Designing a minibinder against a HIT domain-containing protein

The target is a eukaryotic HIT domain-containing protein: MSDEVAAAKEAAQAYKSSDGDGAGPATVFDKILSGEWSSNKVHEDDLALAFRDISPQAPVHVIVIPKHRDGLTKLSNAREDQKDILGHLMYVAQMVGKKECPEGFRIVINDGEHGAQSVYHLHIHVLGGRQMGWPPG

The starting design is a helical minibinder of 79 residues: SRRERRRRIRRYKELLREFAREKGIEIPPEEVAELAVALEIGSYATLFRNINAIAERNPSITPQEIYDALLRISRRVRQ

This is the structural model for those sequences.
Amino acid sequence: MSDEVAAAKEAAQAYKSSDGDGAGPATVFDKILSGEWSSNKVHEDDLALAFRDISPQAPVHVIVIPKHRDGLTKLSNAREDQKDILGHLMYVAQMVGKKECPEGFRIVINDGEHGAQSVYHLHIHVLGGRQMGWPPG
Amino acid sequence: SRRERRRRIRRYKELLREFAREKGIEIPPEEVAELAVALEIGSYATLFRNINAIAERNPSITPQEIYDALLRISRRVRQ
């Protein structure tokens, strides 16, 4: 519990120090996108990559990211002209969820420190393969 | 549960220490603990930072080799 808060606080501080306006520092997702670091890819198209989380929090845990950050360090940085990419990411997320979690799934996007965001490259979590608990968090 | 989380963290630490011994590299106890927590909570940022630090100190192993080991460790603990 406090470890997740500490990680989010550290990431938020690093993001703020980097001028926080969409150009943010390189993240591990840049290494995964370049292929320098391996990943267990589930889906790839011209706009998006979906891969399995290294530390799955459910039997199915997939991360969906835009290939071009384009200022999308976090969801709340989205511009109005980015509705198409956001829609596409959601479409990919539901496709993965439907295919891998026929009994249901949850989609999560963490935004900022209080949202427990730890990587400042927009990413969608797709979680399933078990009964999800309520309330979230 | 908190007890399951503690059990997984202990298991991560054990496997991380085993990995270090197998590769003949040094991972200080505090870094082992940090990596174990990062694997438990899914903190890619913390994993990325620690992987790079370990590789800088141990030229015999690459960041990718460390990352691949963490993938294997996570799979073993989570299955």

The site combines a hydrophobic patch, formed by target V28, F29, W37 and I54, with the loop backbone from I54 to Q57 and the acidic helix residues D3, E4 and E10. The binder's third and fourth helices cover the patch, while the end of its second helix meets the loop and the acidic helix. All structures and binding effects described here come from computer prediction, and none has been measured in a laboratory. Each variant is made from the best design so far and compared with it, and changes always refer to binder residues.

Variant 1. G42Q/Y67A alters a loop glycine that grazes target S55 and Q57, and a fourth-helix tyrosine resting on target W37 and I54. Computed binding goes down sharply, and the starting design stays. The binder can no longer be placed reliably. Losing the ring may uncover the hydrophobic patch, or glutamine may crowd the loop.

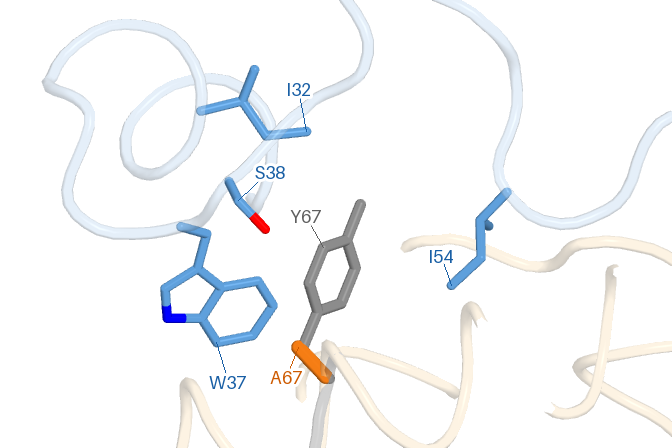
Y67A, overlaid on the earlier pose near target I32, W37, S38 and I54, with the old side chain gray, the new one orange and target residues blue. In every panel, a dashed line is a polar contact in that particular model; the text counts only contacts that most of the models share.

Variant 2. A45S/N52L changes the third helix, where A45 lightly touches target S118 and V119, and N52 brushes target W37. The pair is predicted to be helpful and is carried forward. S45 forms a hydrogen bond to the backbone of target S118, while L52 remains at the edge of target W37. The added hydroxyl offers the clearer explanation, although neither change is tested alone.

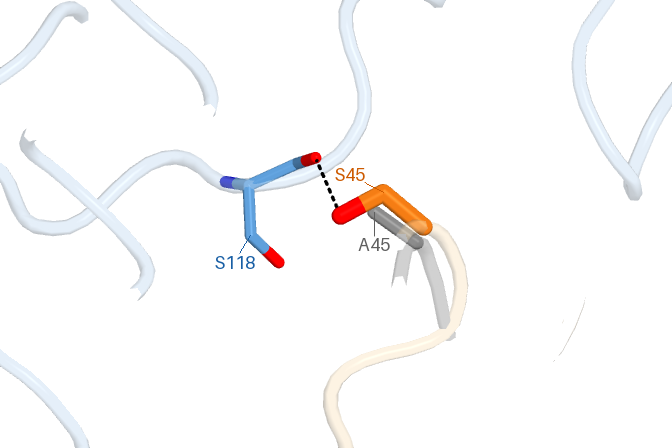
A45S beside target S118.

Variant 3. In L39A/L71M, the first leucine hydrogen-bonds through its backbone to target S55, and the second lies against target S38 and I54. The variant is predicted to be very harmful and is dropped. A39 keeps the backbone bond, M71 retains only target I54, and binder Q64 gains a bond to the backbone of target W37. However, binder L47 loses target I54 and binder F48 loses target T27, suggesting that one or both leucines support the surrounding packing.

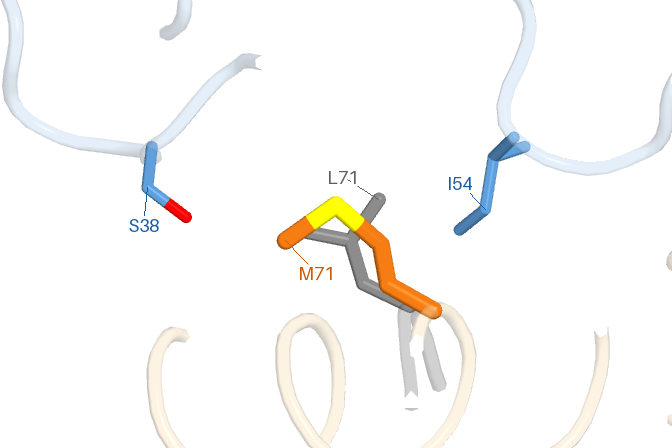
L71M with target S38 and I54.

Variant 4. I41V/L52A/P63A/Q64R changes I41, which rests on target D3 and E4, and three residues around target W37. L52 brushes that tryptophan, P63 and Q64 lie against it, and Q64 also bonds to the backbone of target E36. Computed binding goes down steeply, so nothing is kept. The new residues make faint contact at most, binder S45 loses its hydrogen bond and binder F48 leaves target T27. The smaller side chains probably loosen several parts of the interface at once.

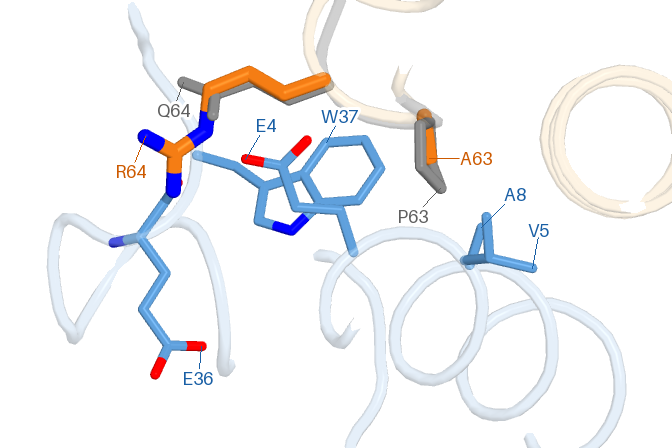
Q64R and P63A, with the old binder overlaid on the new pose and target E4, V5, A8, E36 and W37 drawn.

Variant 5. R5Q/L52Y replaces a first-helix arginine that forms a salt bridge with target E4, and the leucine bordering target W37. This pair is predicted to be harmful and is set aside. Y52 lies against target W37 and hydrogen-bonds to target K31, but the salt bridge and the bond from binder S45 both disappear. Those losses seem to outweigh what the tyrosine adds.

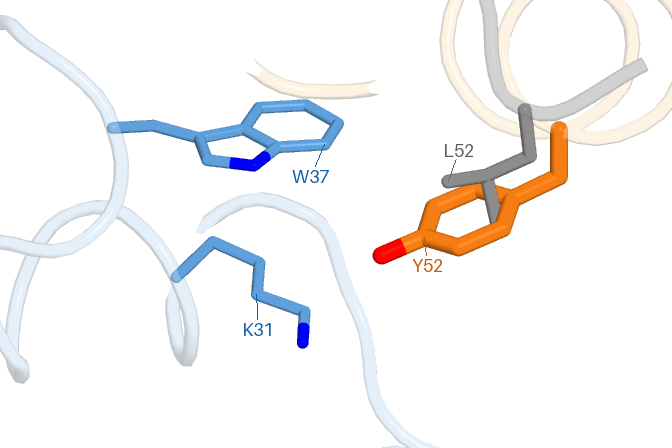
L52Y next to target K31 and W37.

Variant 6. A38V/I41W/Y44I/F48Q spans the second and third helices. A38 grazes target S55, and I41 meets target D3 and E4. Y44 sits among target V28, F29, D53, I54 and V119, bonding to the I54 backbone, while F48 covers target T27, V28, K31 and W37. Computed binding goes down a long way, and the variant is discarded. No dependable pose emerges. Removing two extensively packed rings is a likely cause, though the bulkier residues at 38 and 41 could contribute.

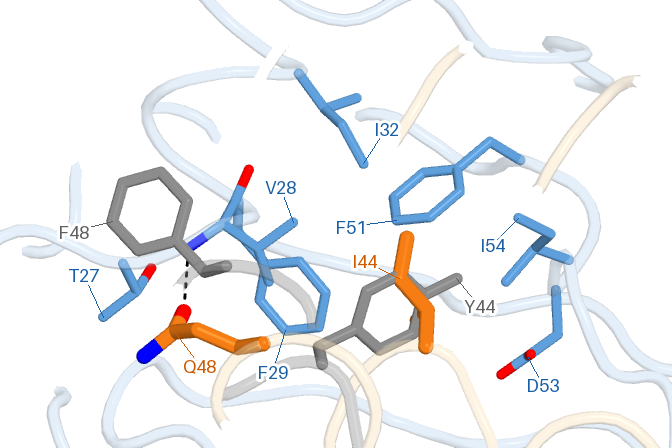
Y44I and F48Q among target residues including V28, F29, D53 and I54.

Variant 7. S45A/L52Q/D68E/R76E changes S45 and D68, which hydrogen-bond to target S118 and S38 respectively, along with L52 beside target W37 and R76, which has no lasting contact. The set is predicted to be harmful and is not kept. Both bonds give way to light touches, and binder L71 loses target S38. Q52 only grazes target K31 and W37, and E76 stays clear. The missing hydrogen bonds plausibly account for the decline.

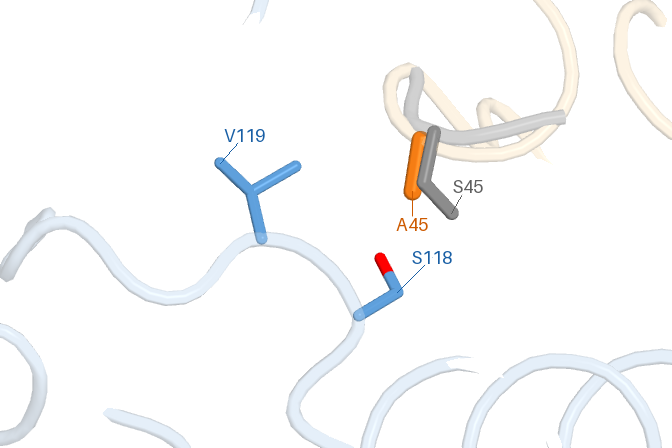
S45A with target S118 and V119.

Variant 8. V32I/S43G/Y67F/R76E alters V32 and R76, both off the interface, loop residue S43, which brushes target A7 and S118, and Y67 on target W37 and I54. Computed binding goes up, and all four changes join the best design so far. F67 keeps the tyrosine's partners and adds target V28, while the other new residues make no steady contact. A ring without a hydroxyl may settle better into this hydrophobic patch, but glycine could also ease the loop's turn.

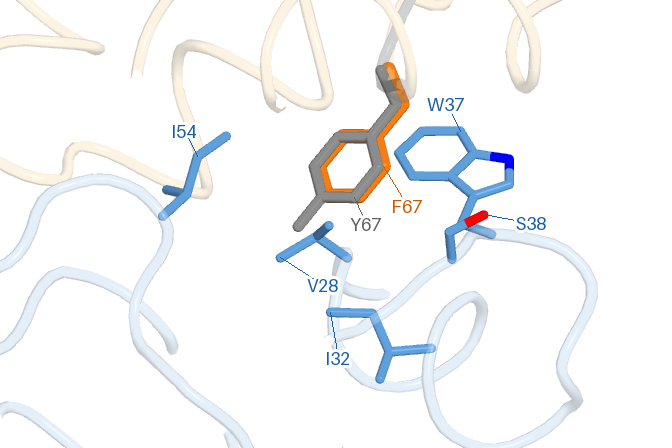
Y67F amid target V28, I32, W37, S38 and I54.

Variant 9. F67Y/L71R restores the hydroxyl to the ring lying on target V28, W37 and I54, and replaces the leucine against target S38 and I54. The combination is predicted to be strongly harmful and is dropped. Its placement on the target is uncertain. Since earlier designs accommodate Y67, suspicion falls on arginine, whose charge would be costly to bury beside target I54.

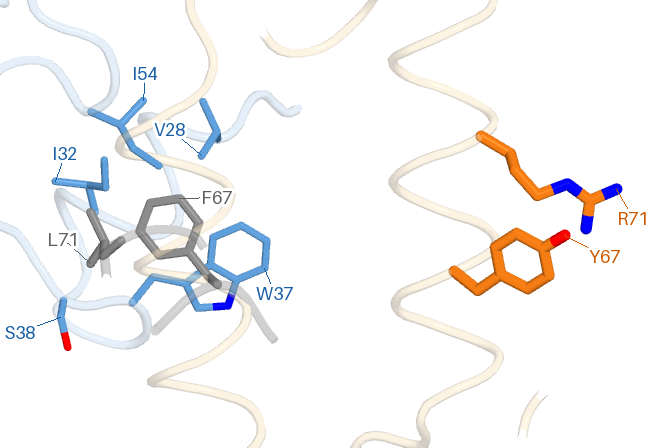
F67Y and L71R, overlaid on the earlier pose near target V28, W37, S38 and I54.

Variant 10. L39N/I41F changes the second helix, where L39 contacts target I54 and bonds through its backbone to target S55, and I41 lies against target D3 and E4. Computed binding goes down greatly, and neither change is kept. There is no reliable pose to inspect. Asparagine may be too polar to cover target I54, or the rigid phenyl ring may not fit against the acidic helix.

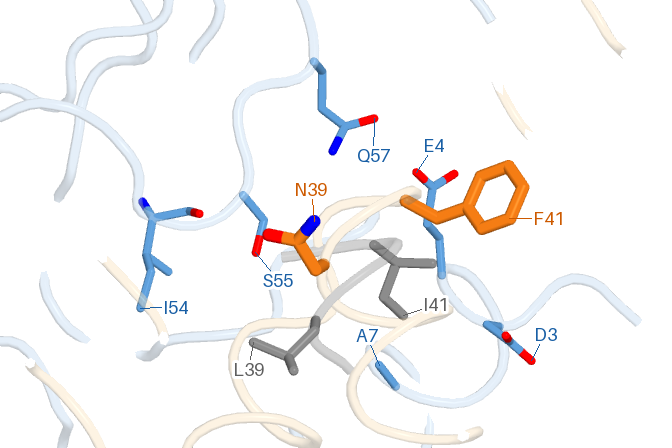
I41F and L39N with target D3, E4, A7, I54, S55 and Q57.

Variant 11. L71R/S74L replaces two neighbors of target I54: L71, which also meets target S38, and S74, which hydrogen-bonds to the I54 backbone. The pair is predicted to be very harmful and is rejected. As with the previous arginine at 71, the binder finds no clear position. Charge may again be responsible, and leucine at 74 also lacks serine's bonding hydroxyl.

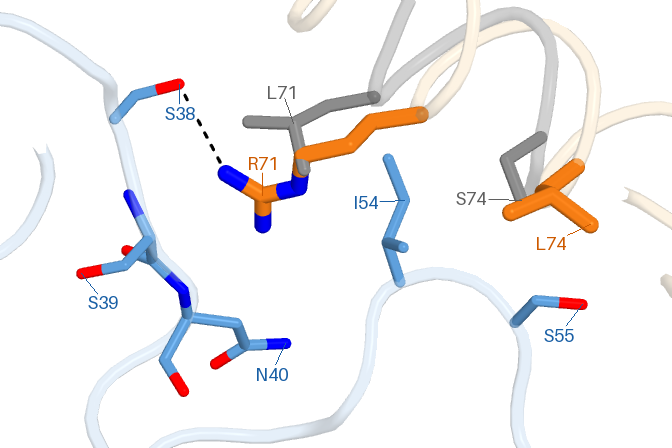
L71R and S74L near target S38, S39, N40, I54 and S55.

Variant 12. Q64M/F67L changes Q64, which lies against target E36 and W37 and bonds to the E36 backbone, and F67 on target V28, W37 and I54. Computed binding goes down markedly, leaving the best design so far unchanged. The modelled complex is too uncertain to read. Leucine is hydrophobic but may not substitute for a broad, flat ring, although methionine's share cannot be separated.

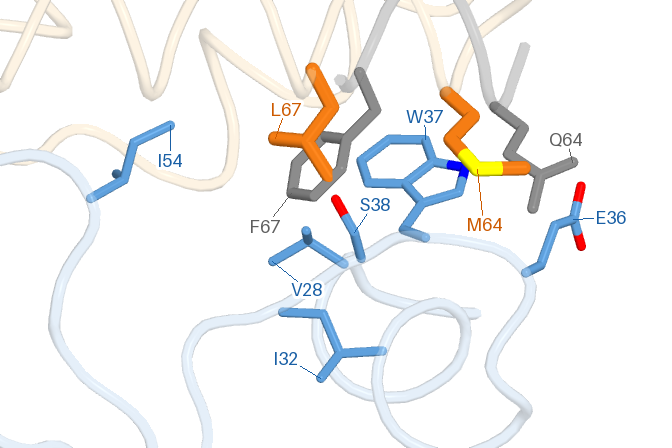
F67L and Q64M beside target V28, E36, W37 and I54.

Variant 13. L39R/E40D/Y44F/F48Y alters L39, which touches target I54 and bonds to target S55, and E40, whose backbone bonds to target Q57. It also removes the hydroxyl from Y44, bonded to the target I54 backbone, and adds one to F48, which covers target T27, V28, K31 and W37. The variant is predicted to be severely harmful and is discarded. No trustworthy pose results. Keeping both rings is evidently not enough here, perhaps because hydroxyl placement matters or because arginine brings charge close to target I54.

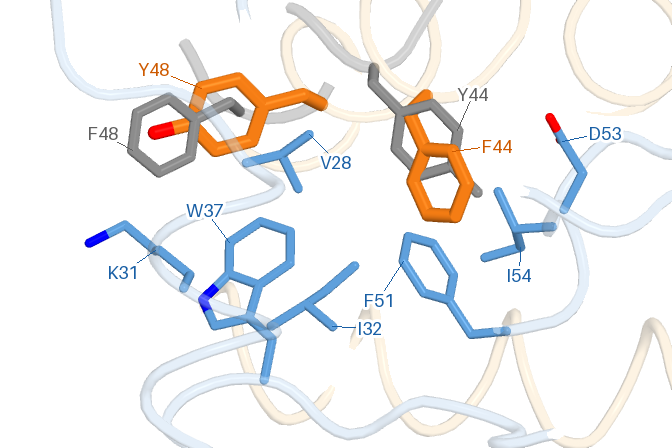
Y44F and F48Y among target residues including V28, K31, W37, D53 and I54.

Variant 14. I41L/G42A/S74K/R78Q changes I41 on target D3 and E4, and G42, which skims target S55, Q57 and S118. It also replaces S74 and R78, which bond to the backbone at target I54 and P56 respectively. Computed binding goes down heavily, and the set is dropped. With the pose unresolved, disrupted bonding along the target loop and crowding at binder position 42 are both possible explanations.

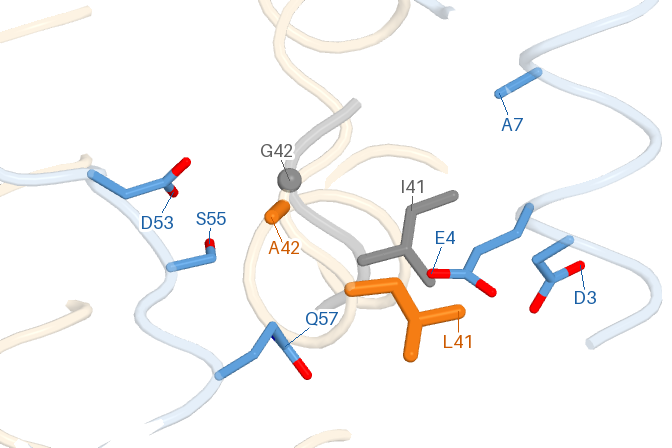
I41L and G42A with target D3, E4, A7, D53, S55 and Q57.

Variant 15. N50V/Q64S replaces N50, a third-helix residue without steady target contact, and Q64, which touches target E36 and W37 and bonds to the E36 backbone. The pair is predicted to be helpful, and both changes are carried forward. S64 keeps only target W37, V50 stays off the interface, and binder F48 now reaches target A26. The contacts do not readily explain the gain, which might reflect a small adjustment in the binder's own packing.

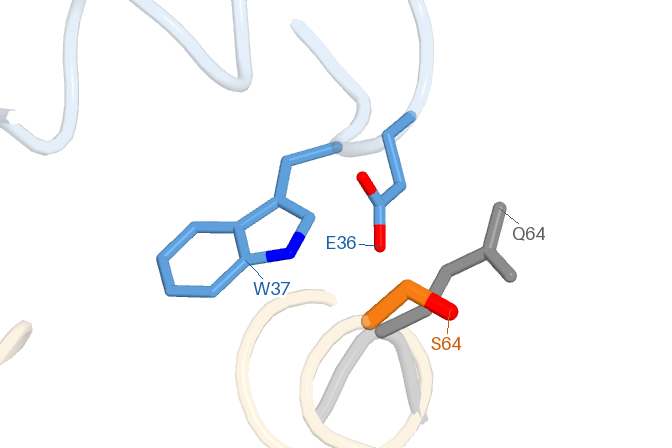
Q64S beside target E36 and W37.

Variant 16. F67Y/D68E alters the ring on target V28, W37 and I54 and lengthens the aspartate bonded to target S38. Computed binding is about the same, so the pair is predicted to be harmless but is not adopted. Y67 keeps the ring's partners, while E68 only grazes target S38. Elsewhere, binder Y44 and T46 gain hydrogen bonds to target D53 and E10 respectively, and binder S45 meets target A11. These gains may offset the lost bond.

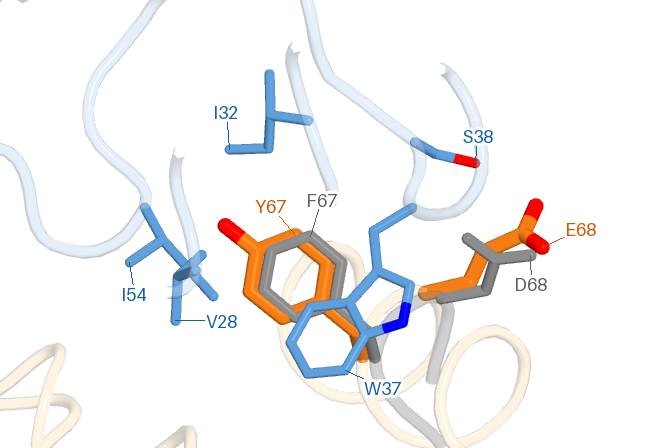
F67Y and D68E near target V28, I32, W37, S38 and I54.

Variant 17. F67H/D68N revisits the same ring on the hydrophobic patch and the same partner of target S38. Computed binding goes down sharply, and the pair is set aside. N68 preserves its bond, H67 bonds to the target S38 backbone, and the backbone of binder A38 bonds to target S55. Yet H67 packs only against target W37, binder Y44 loses target D53 and V119, and the salt bridge from binder R5 breaks. New polar contacts apparently cannot repay these losses.

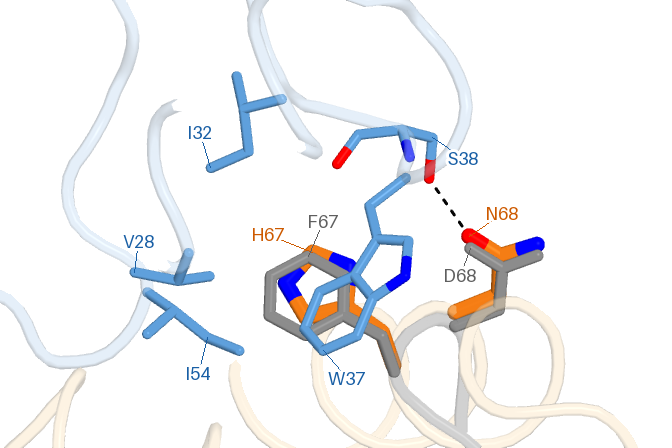
F67H and D68N with target V28, I32, W37, S38 and I54.

Variant 18. G42L/L70I changes two residues in light contact: G42 near target D53, S55, Q57 and S118, and L70 near target I54. The variant is predicted to be highly harmful and is not kept. The binder shifts, and neither new residue holds a contact. Binder R5 loses target E4, while binder V37 and I41 lose target D3. Leucine probably needs room that the glycine's position lacks, consistent with the other variants that enlarge it.

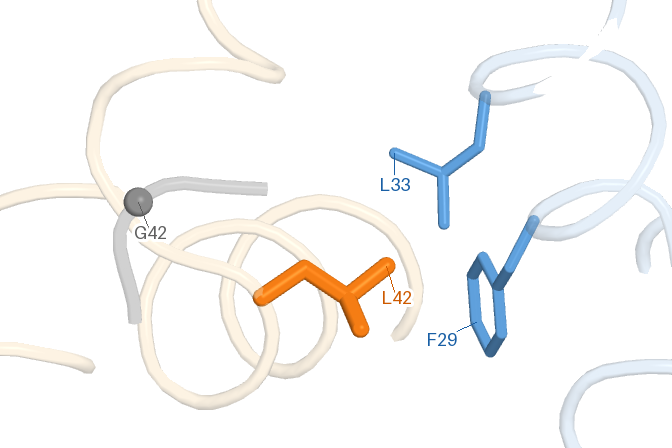
G42L, with the old binder overlaid on the new pose and target F29 and L33 drawn.

Variant 19. F67Y/L70V changes the ring against target V28, W37 and I54, and shortens the leucine brushing target I54. Computed binding goes down, so neither change is adopted. Y67 loses target V28, while V70 still grazes target I54. Because tyrosine is tolerated in variant 16, the cost may come from valine, which is less suited to helices, or from the combination.

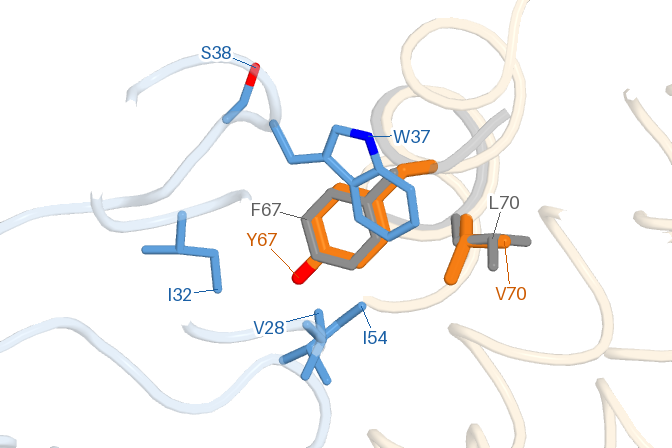
F67Y and L70V beside target V28, I32, W37, S38 and I54.

The best design overall is variant 15, which carries V32I/S43G/A45S/N50V/N52L/Q64S/Y67F/R76E and has far better computed binding than the start, with a confidently predicted interface. Its sequence is: SRRERRRRIRRYKELLREFAREKGIEIPPEEIAELAVALEIGGYSTLFRVILAIAERNPSITPSEIFDALLRISREVRQ

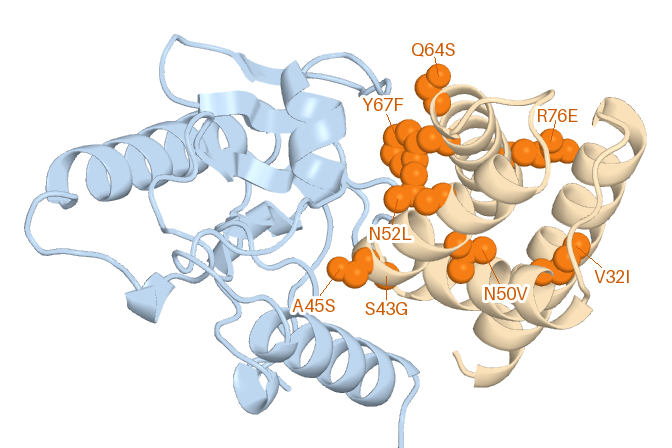
The final complex, with the target pale blue, the binder pale orange and side chains that differ from the start as orange spheres.

Against this target, the predictions favor close hydrophobic coverage of target V28, F29, W37 and I54. Binder Y44, F48 and F67 supply the aromatic rings, supported by aliphatic L39, L47, I51 and L71, with P63 and a small serine at 64 against target W37. Tyrosine can serve at 67 in some settings.

Around that core, the favored designs place polar groups against the target backbone: binder Y44 and S74 bond to target I54, binder R78 to target P56, and binder S45 to target S118. The binder's own backbone at 39 and 40 bonds to target S55 and Q57, and its D68 bonds to target S38, though that link appears replaceable. Binder R5 and R49 pair with target E4 and E10, while binder V37 and I41 rest on the same acidic helix.

Since every variant combines changes, lessons about single positions remain inferences. The predictions favor keeping glycine at binder position 42, isoleucine at 41 and leucine at 39 and 71. They argue against alanine, leucine or histidine at 67, charged side chains beside target I54, and new hydrogen bonds gained at the expense of established packing or the salt bridge to target E4.